Scientist: How does a small helical protein grip a largely nonpolar surface spread over helices, strands and loops? That is the problem posed by this site on a DUF5808 domain-containing protein from an Actinomycetes bacterium.

The target sequence is MRRTNQLAAATAVALIGLAVLQERRKPPAQRSWHGHVLGFVPYDLRPPTVSRFRRAWWNPSDQRVFTERDFGVGWAVNLPSLVRFASEVLKAR

The starting 84-residue minibinder is SAAEEIREEAEELGEDDEDIEVVLAALDAIEDGSPKLEKLLARKGPSSPSDIFILAAYKNGQRAPLLGLLRFLVAAKKAEKKSQ

Computed backbone of the complex, before any changes:
Amino acid sequence: MRRTNQLAAATAVALIGLAVLQERRKPPAQRSWHGHVLGFVPYDLRPPTVSRFRRAWWNPSDQRVFTERDFGVGWAVNLPSLVRFASEVLKAR
Amino acid sequence: SAAEEIREEAEELGEDDEDIEVVLAALDAIEDGSPKLEKLLARKGPSSPSDIFILAAYKNGQRAPLLGLLRFLVAAKKAEKKSQ
């Protein structure tokens, strides 16, 4: 229930901390401030751009429902693809 | 592996839980293409947001976000039972 929101927030903070530590362990010239923690969870701590925002959250040509988040940790939801997927599932009723 | 860890934690919480049943079915689908996930969600109906996200990730072949979602759902269920 409401513990889910607390768990989600705590998880995000922990993963961001791990991502920052991972970047800081690199020599400054090698810090890209994007990549993956725990081997598979994407992160991107670069300043946000409209291009990355659109590619993550509103990219109609991308069939993936889940994209790498444009800023933060984890995945974003590609809204056009999610809506199409959900519509197809509801119509297949 | 991550999938094995998620499975072990889910089984500790009980396979009779509806949410855990979906998680275990999704893990089976990832490992060997088992039809249990799709059959379960077809019978249950894809009205829950987490069910839709699980199915979308699986059907689009997106293993990494699927495993992340499954791990989070198991952790959330574990936290819920611990508080009971």
């Amino acid at each position: 229930m409401r513990r889910t929101n607390q768990l989600a927030a705590a998880t995000a903070v922990a993963l961001i901390g791990l991502a920052v530590l991972q970047e800081r362990r690199k020599p400054p010239a090698q810090r890209s401030w994007h990549g993956h923690v725990l081997g598979f969870v994407p992160y991107d701590l670069r300043p946000p751009t409209v291009s990355r925002f659109r590619r993550a959250w509103w990219n109609p040509s991308d069939q993936r429902v889940f994209t790498e988040r444009d800023f933060g940790v984890g995945w974003a939801v590609n809204l056009p693809s999610l809506v199409r997927f959900a519509s197809e599932v509801l119509k297949a009723r | 592996s991550a999938a094995e860890e998620i499975r072990e934690e889910a089984e500790e919480l009980g396979e009779d839980d509806e949410d855990i049943e979906v998680v275990l079915a999704a893990l089976d689908a990832i490992e060997d293409g088992s039809p249990k996930l799709e059959k379960l969600l077809a019978r249950k109906g894809p009205s829950s947001p987490s069910d839709i996200f699980i199915l979308a990730a699986y059907k689009n072949g997106q293993r990494a976000p699927l495993l992340g979602l499954l791990r989070f759902l198991v952790a959330a269920k574990k936290a819920e039972k611990k508080s009971q």

Colleague: Every structure and outcome here is a computed prediction, untested by experiment.

Scientist: Is the binder worse after p.Gln62Ile, in the loop between its helices 4 and 5?

Colleague: Yes, it is predicted to bind far worse. Gln62 lies against target Arg64 and Phe66 and hydrogen-bonds to the backbone of Val65 and Phe66. Isoleucine's side chain cannot make such bonds, which may explain why no reliable complex emerges.

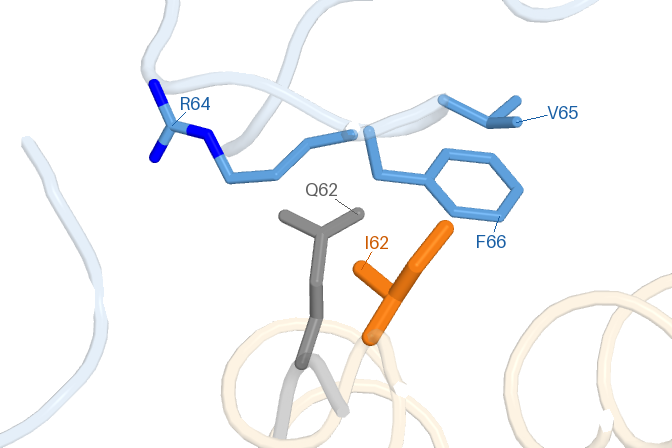
The p.Gln62Ile site beside target Arg64, Val65 and Phe66, with the old side chain gray, the new one orange and target residues blue. In every panel, a dashed line is a polar contact in that particular model; the text follows the consensus of the predictions, so the two can differ.

Scientist: Should p.Ala57Leu, in helix 4, enhance or reduce affinity?

Colleague: It is expected to reduce it greatly. Ala57 sits against target Phe66, and with leucine the binder finds no convincing placement. There is probably room only for something small.

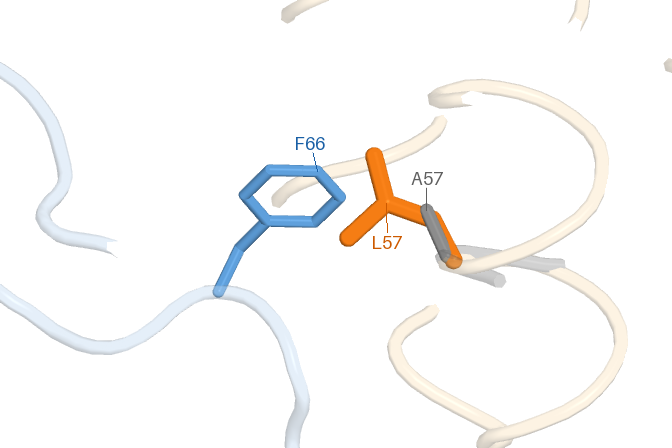
The p.Ala57Leu site beside target Phe66.

Scientist: How does p.Phe53Trp, a turn earlier, alter recognition?

Colleague: Predicted recognition is about the same. Tryptophan keeps phenylalanine's contacts with target Phe66 and Leu82 and also reaches Val77. Binder Ala2, Ala56 and Asn60 gain contacts while Leu55 loses target Phe85, with no net benefit. The starting design remains the current lead.

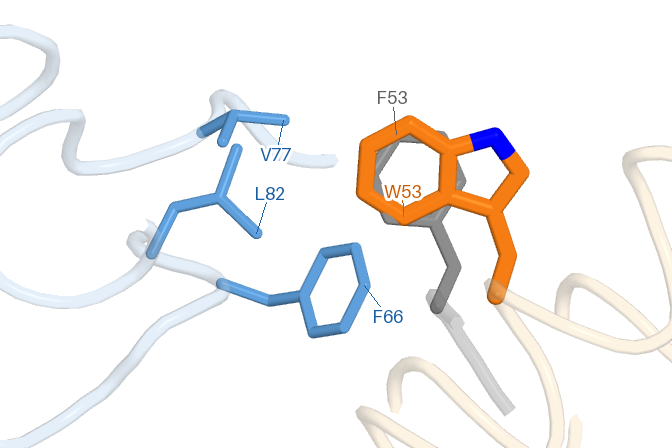
The p.Phe53Trp site with target Phe66, Val77 and Leu82.

Scientist: How does p.Pro46Val/p.Ile52Phe/p.Ala64Gly change affinity?

Colleague: It probably raises it, and this candidate becomes the current lead. In helix 4, Ile52 only grazes target Phe85, whereas Phe52 nestles against Leu82, Phe85 and Ala86. Loop position 46 makes no lasting contact either way, and position 64, in helix 5, still just brushes target Phe40 and Trp75. The aromatic ring suits that nonpolar patch, but the mutations arrive together, so none can take the credit.

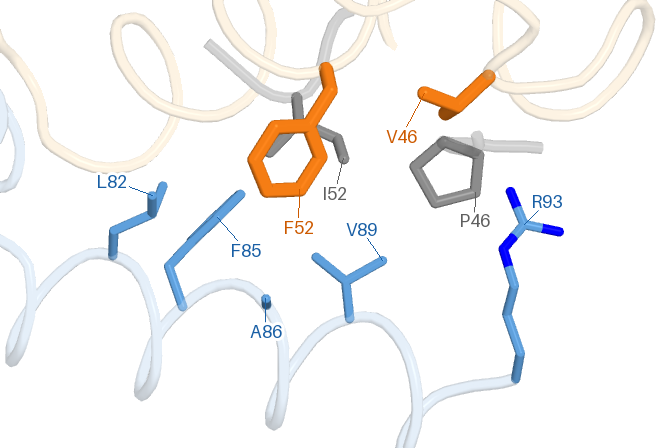
The p.Ile52Phe and p.Pro46Val sites, with target Leu82, Phe85, Ala86, Val89 and Arg93.

Scientist: Is the binder worse after p.Arg71Met, in helix 5?

Colleague: No, it is predicted to bind better, and the mutation is kept. Arg71 has no stable partner on the target, while methionine reaches Leu38 and Phe40. A flexible, uncharged chain plausibly suits those greasy loop residues better.

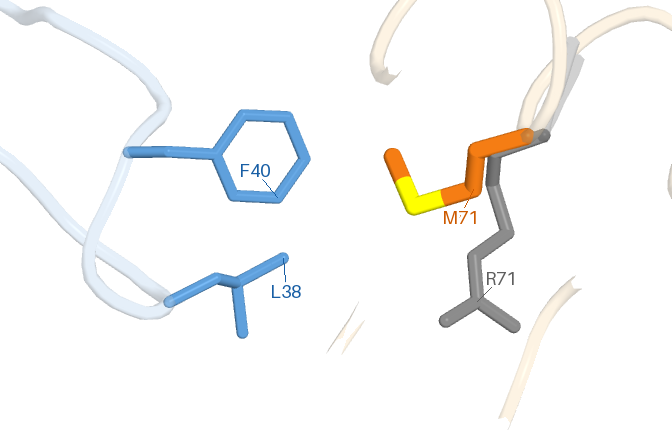
The p.Arg71Met site with target Leu38 and Phe40.

Scientist: Is p.Ala75Leu, a turn further on, enhancing or reducing?

Colleague: It is expected to enhance affinity, and it joins the current lead. Alanine skims target Leu7, and leucine skims both Leu7 and Thr11. Extra nonpolar surface may help, though such light contact is a thin explanation.

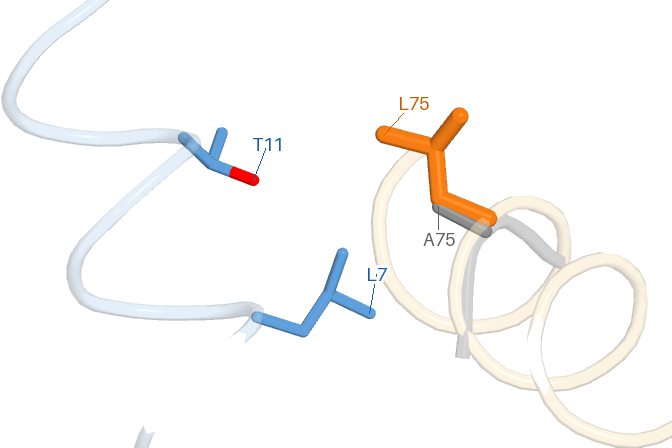
The p.Ala75Leu site with target Leu7 and Thr11.

Scientist: What does p.Leu67Val, also in helix 5, do to recognition?

Colleague: It is essentially unchanged in the prediction. Both side chains rest on target Phe40, so the shorter one apparently suffices. Leu67 stays.

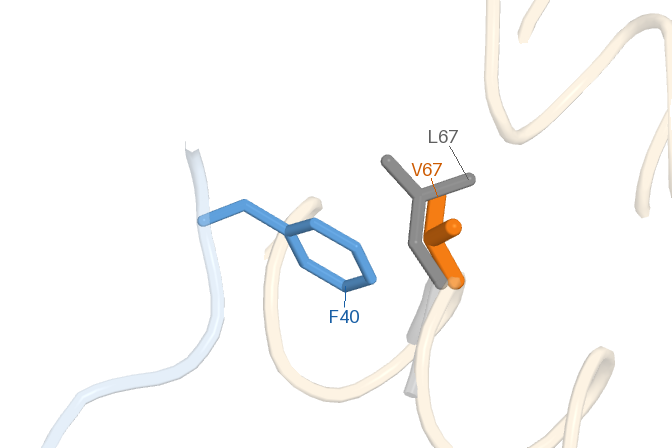
The p.Leu67Val site beside target Phe40.

Scientist: How does p.Ala76Leu, further along that helix, change affinity?

Colleague: It probably leaves it unchanged. Alanine hardly meets target Leu7, and leucine settles against both Thr4 and Leu7, yet the closer fit earns it no place in the current lead.

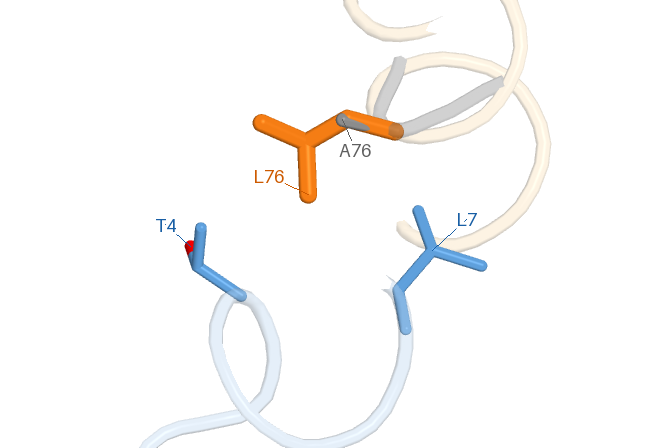
The p.Ala76Leu site with target Thr4 and Leu7.

Scientist: Is the binder worse with p.Ala76Glu instead?

Colleague: No, predicted binding is about the same. Glutamate hydrogen-bonds to target Thr4 and leans on Leu7, while binder Asn60 picks up target Val65. Small, greasy and charged residues all fare alike, suggesting a permissive edge of the interface. Ala76 stays.

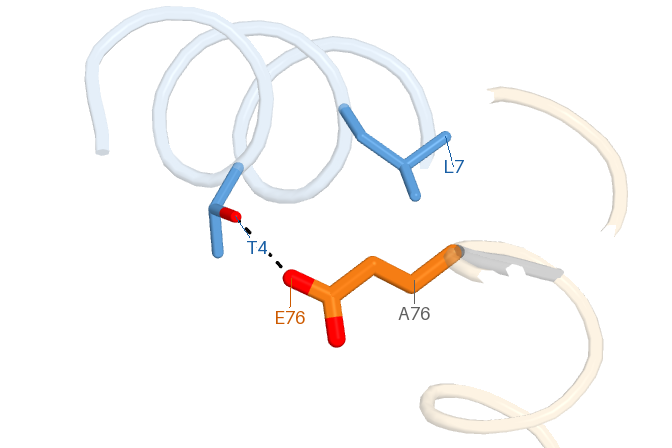
The p.Ala76Glu site with target Thr4 and Leu7.

Scientist: Should p.Phe72Lys, in helix 5, enhance or reduce affinity?

Colleague: It is expected to do neither. Phe72 covers target Thr4, Leu7 and Ala8, and lysine holds none of them steadily. That patch seems to contribute less than its appearance suggests.

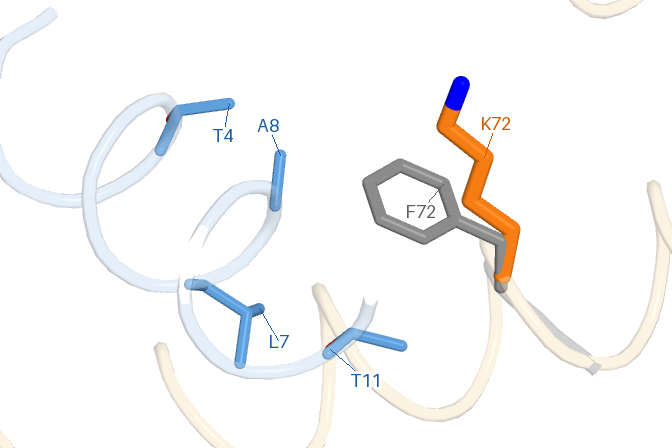
The p.Phe72Lys site with target Thr4, Leu7, Ala8 and Thr11.

Scientist: And how does the opposite charge, p.Phe72Glu, alter recognition?

Colleague: Modelled recognition is again about the same. Glutamate gives up the same contacts, and binder Asn60 gains target Val65. Neither the ring nor a particular charge appears necessary, though the current lead retains Phe72.

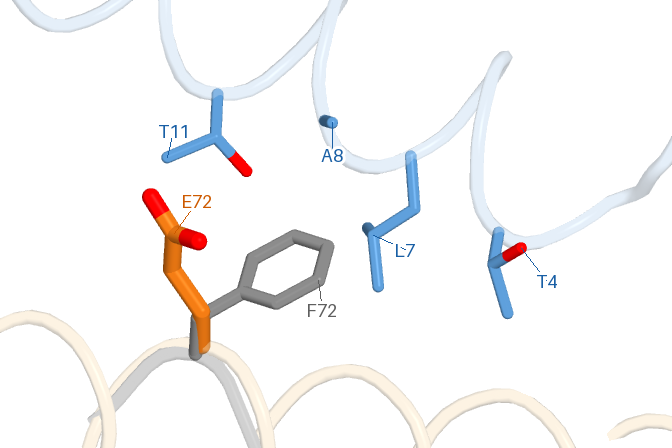
The p.Phe72Glu site with target Thr4, Leu7, Ala8 and Thr11.

Scientist: Back in helix 4, how does p.Phe52Lys change affinity?

Colleague: It probably leaves it about where it is. Lysine lets go of target Leu82, Phe85 and Ala86. Binder Phe53 and Ala57 also lose target Phe66, and Ala56 loses Phe85, while Asn60 gains Val65, Phe66 and Phe85. That rearrangement may compensate, and it cautions against crediting Phe52 alone for the earlier triple mutation's gain. Phe52 stays.

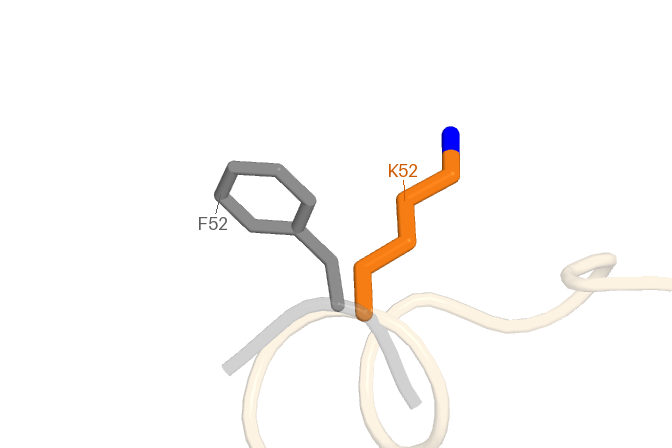
The p.Phe52Lys site, with the old binder laid onto the new pose and no target residue near enough to draw.

Scientist: Is the binder worse after p.Leu70Ala, in helix 5?

Colleague: No, it is predicted to bind better, and this candidate becomes the current lead. Neither residue makes sustained contact with the target, so the contacts do not explain the gain.

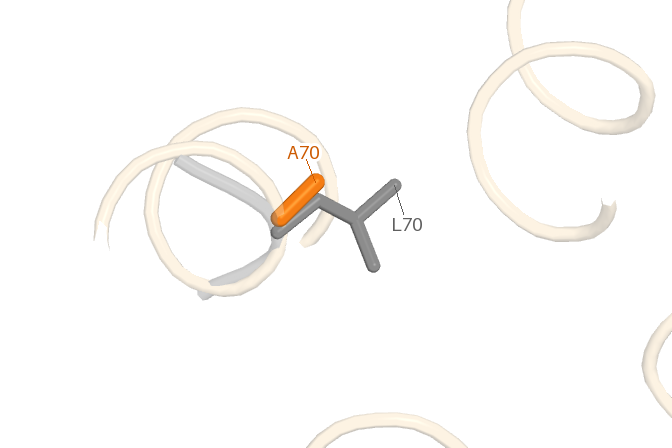
The p.Leu70Ala site, with no target residue near enough to draw.

Scientist: Is p.Asn60Gln, at the end of helix 4, enhancing or reducing?

Colleague: It is expected to be neither. Asn60 rests on target Val65. The longer glutamine touches Arg64 as well and hydrogen-bonds to the backbone of Gln63 and Val65. Binder Ala56 gains target Val65, but Leu55 loses Phe85. New hydrogen bonds may only repay the cost of displacing water, and Asn60 stays.

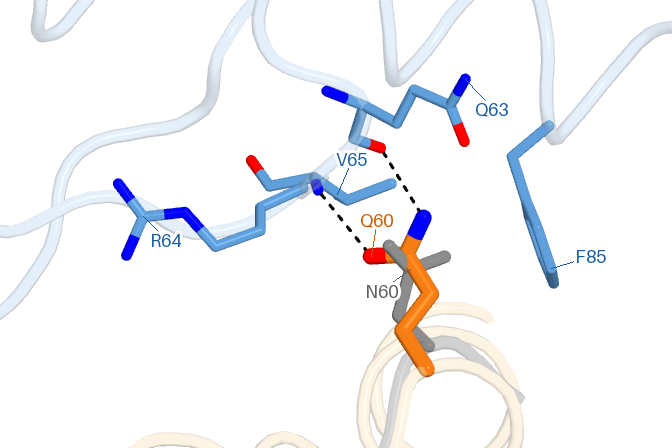
The p.Asn60Gln site with target Gln63, Arg64, Val65 and Phe85.

Scientist: How does p.Ala56Glu, in the same helix, alter recognition?

Colleague: Predicted recognition worsens sharply. Alanine sits on target Phe85. Glutamate touches Val65 and Phe66 too, but binder Lys59 loses its hold on Phe85. Wedging a carboxylate among nonpolar side chains probably costs far more than the added contact returns.

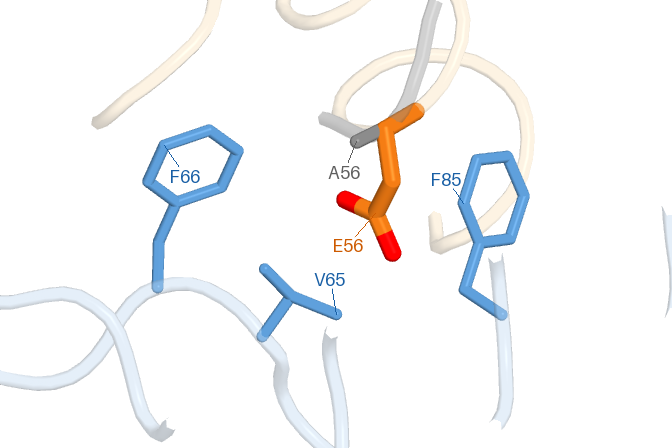
The p.Ala56Glu site with target Val65, Phe66 and Phe85.

Scientist: How does p.Ala57Trp, next door, change affinity?

Colleague: It probably lowers it a great deal. Alanine fits against target Phe66, whereas the much larger tryptophan scarcely reaches it. As with leucine, bulk here seems to prevent a close approach.

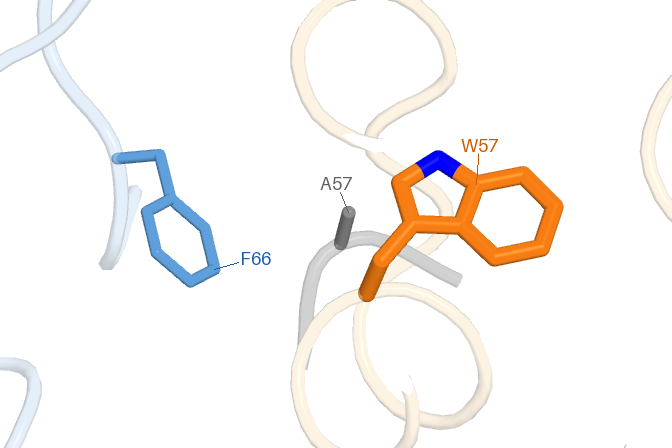
The p.Ala57Trp site beside target Phe66.

Scientist: Is the binder worse after p.Phe53Pro, within helix 4?

Colleague: Yes, it is predicted to bind far worse. Phe53 lies against target Phe66, and proline yields no dependable complex. It removes the aromatic surface that tryptophan preserves and may also distort the helix. These effects cannot be separated here.

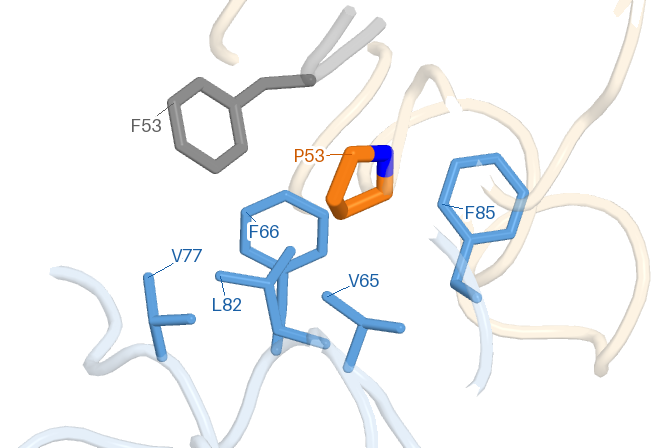
The p.Phe53Pro variant laid onto the earlier design's pose, with target Val65, Phe66, Val77, Leu82 and Phe85.

Scientist: Which design is best overall?

Colleague: The one carrying p.Pro46Val/p.Ile52Phe/p.Ala64Gly/p.Leu70Ala/p.Arg71Met/p.Ala75Leu. It is predicted to bind far better than the start, with a confidently modelled interface.

Its sequence is SAAEEIREEAEELGEDDEDIEVVLAALDAIEDGSPKLEKLLARKGVSSPSDFFILAAYKNGQRGPLLGLAMFLVLAKKAEKKSQ

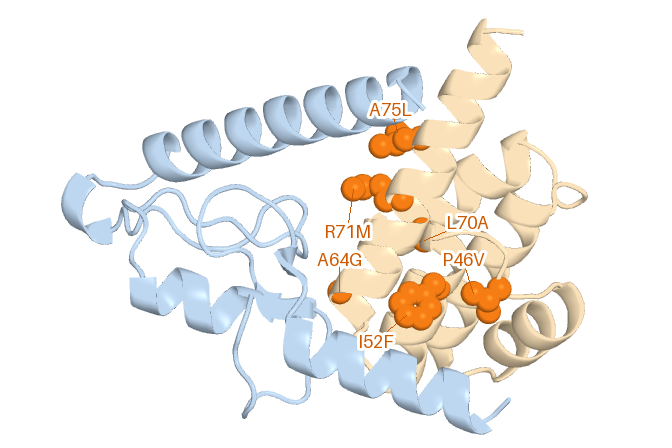
The whole final complex, with the target pale blue, the binder pale orange and side chains that differ from the start as orange spheres.

Scientist: So what does this target want from a binder?

Colleague: The predictions favor a close, nonpolar fit around target Phe66 and Phe85. On the binder, that means an aromatic residue at 53, small alanines at 56 and 57, and Gln62 hydrogen-bonding to the target backbone. Binder Leu55 and Lys59 also meet Phe85, and Pro65 meets Phe66 and Trp75, though these positions are not varied.

Around that core, they favor methionine at binder position 71 and leucine or valine at 67, both against target Phe40, along with leucine at 75 and, for unclear reasons, alanine at 70. Binder positions 52, 60, 72 and 76 tolerate the substitutions tried, so more contact does not by itself improve predicted binding. The changes to avoid are bulk at 57, glutamate at 56, proline at 53 and trading Gln62 for a nonpolar residue such as isoleucine.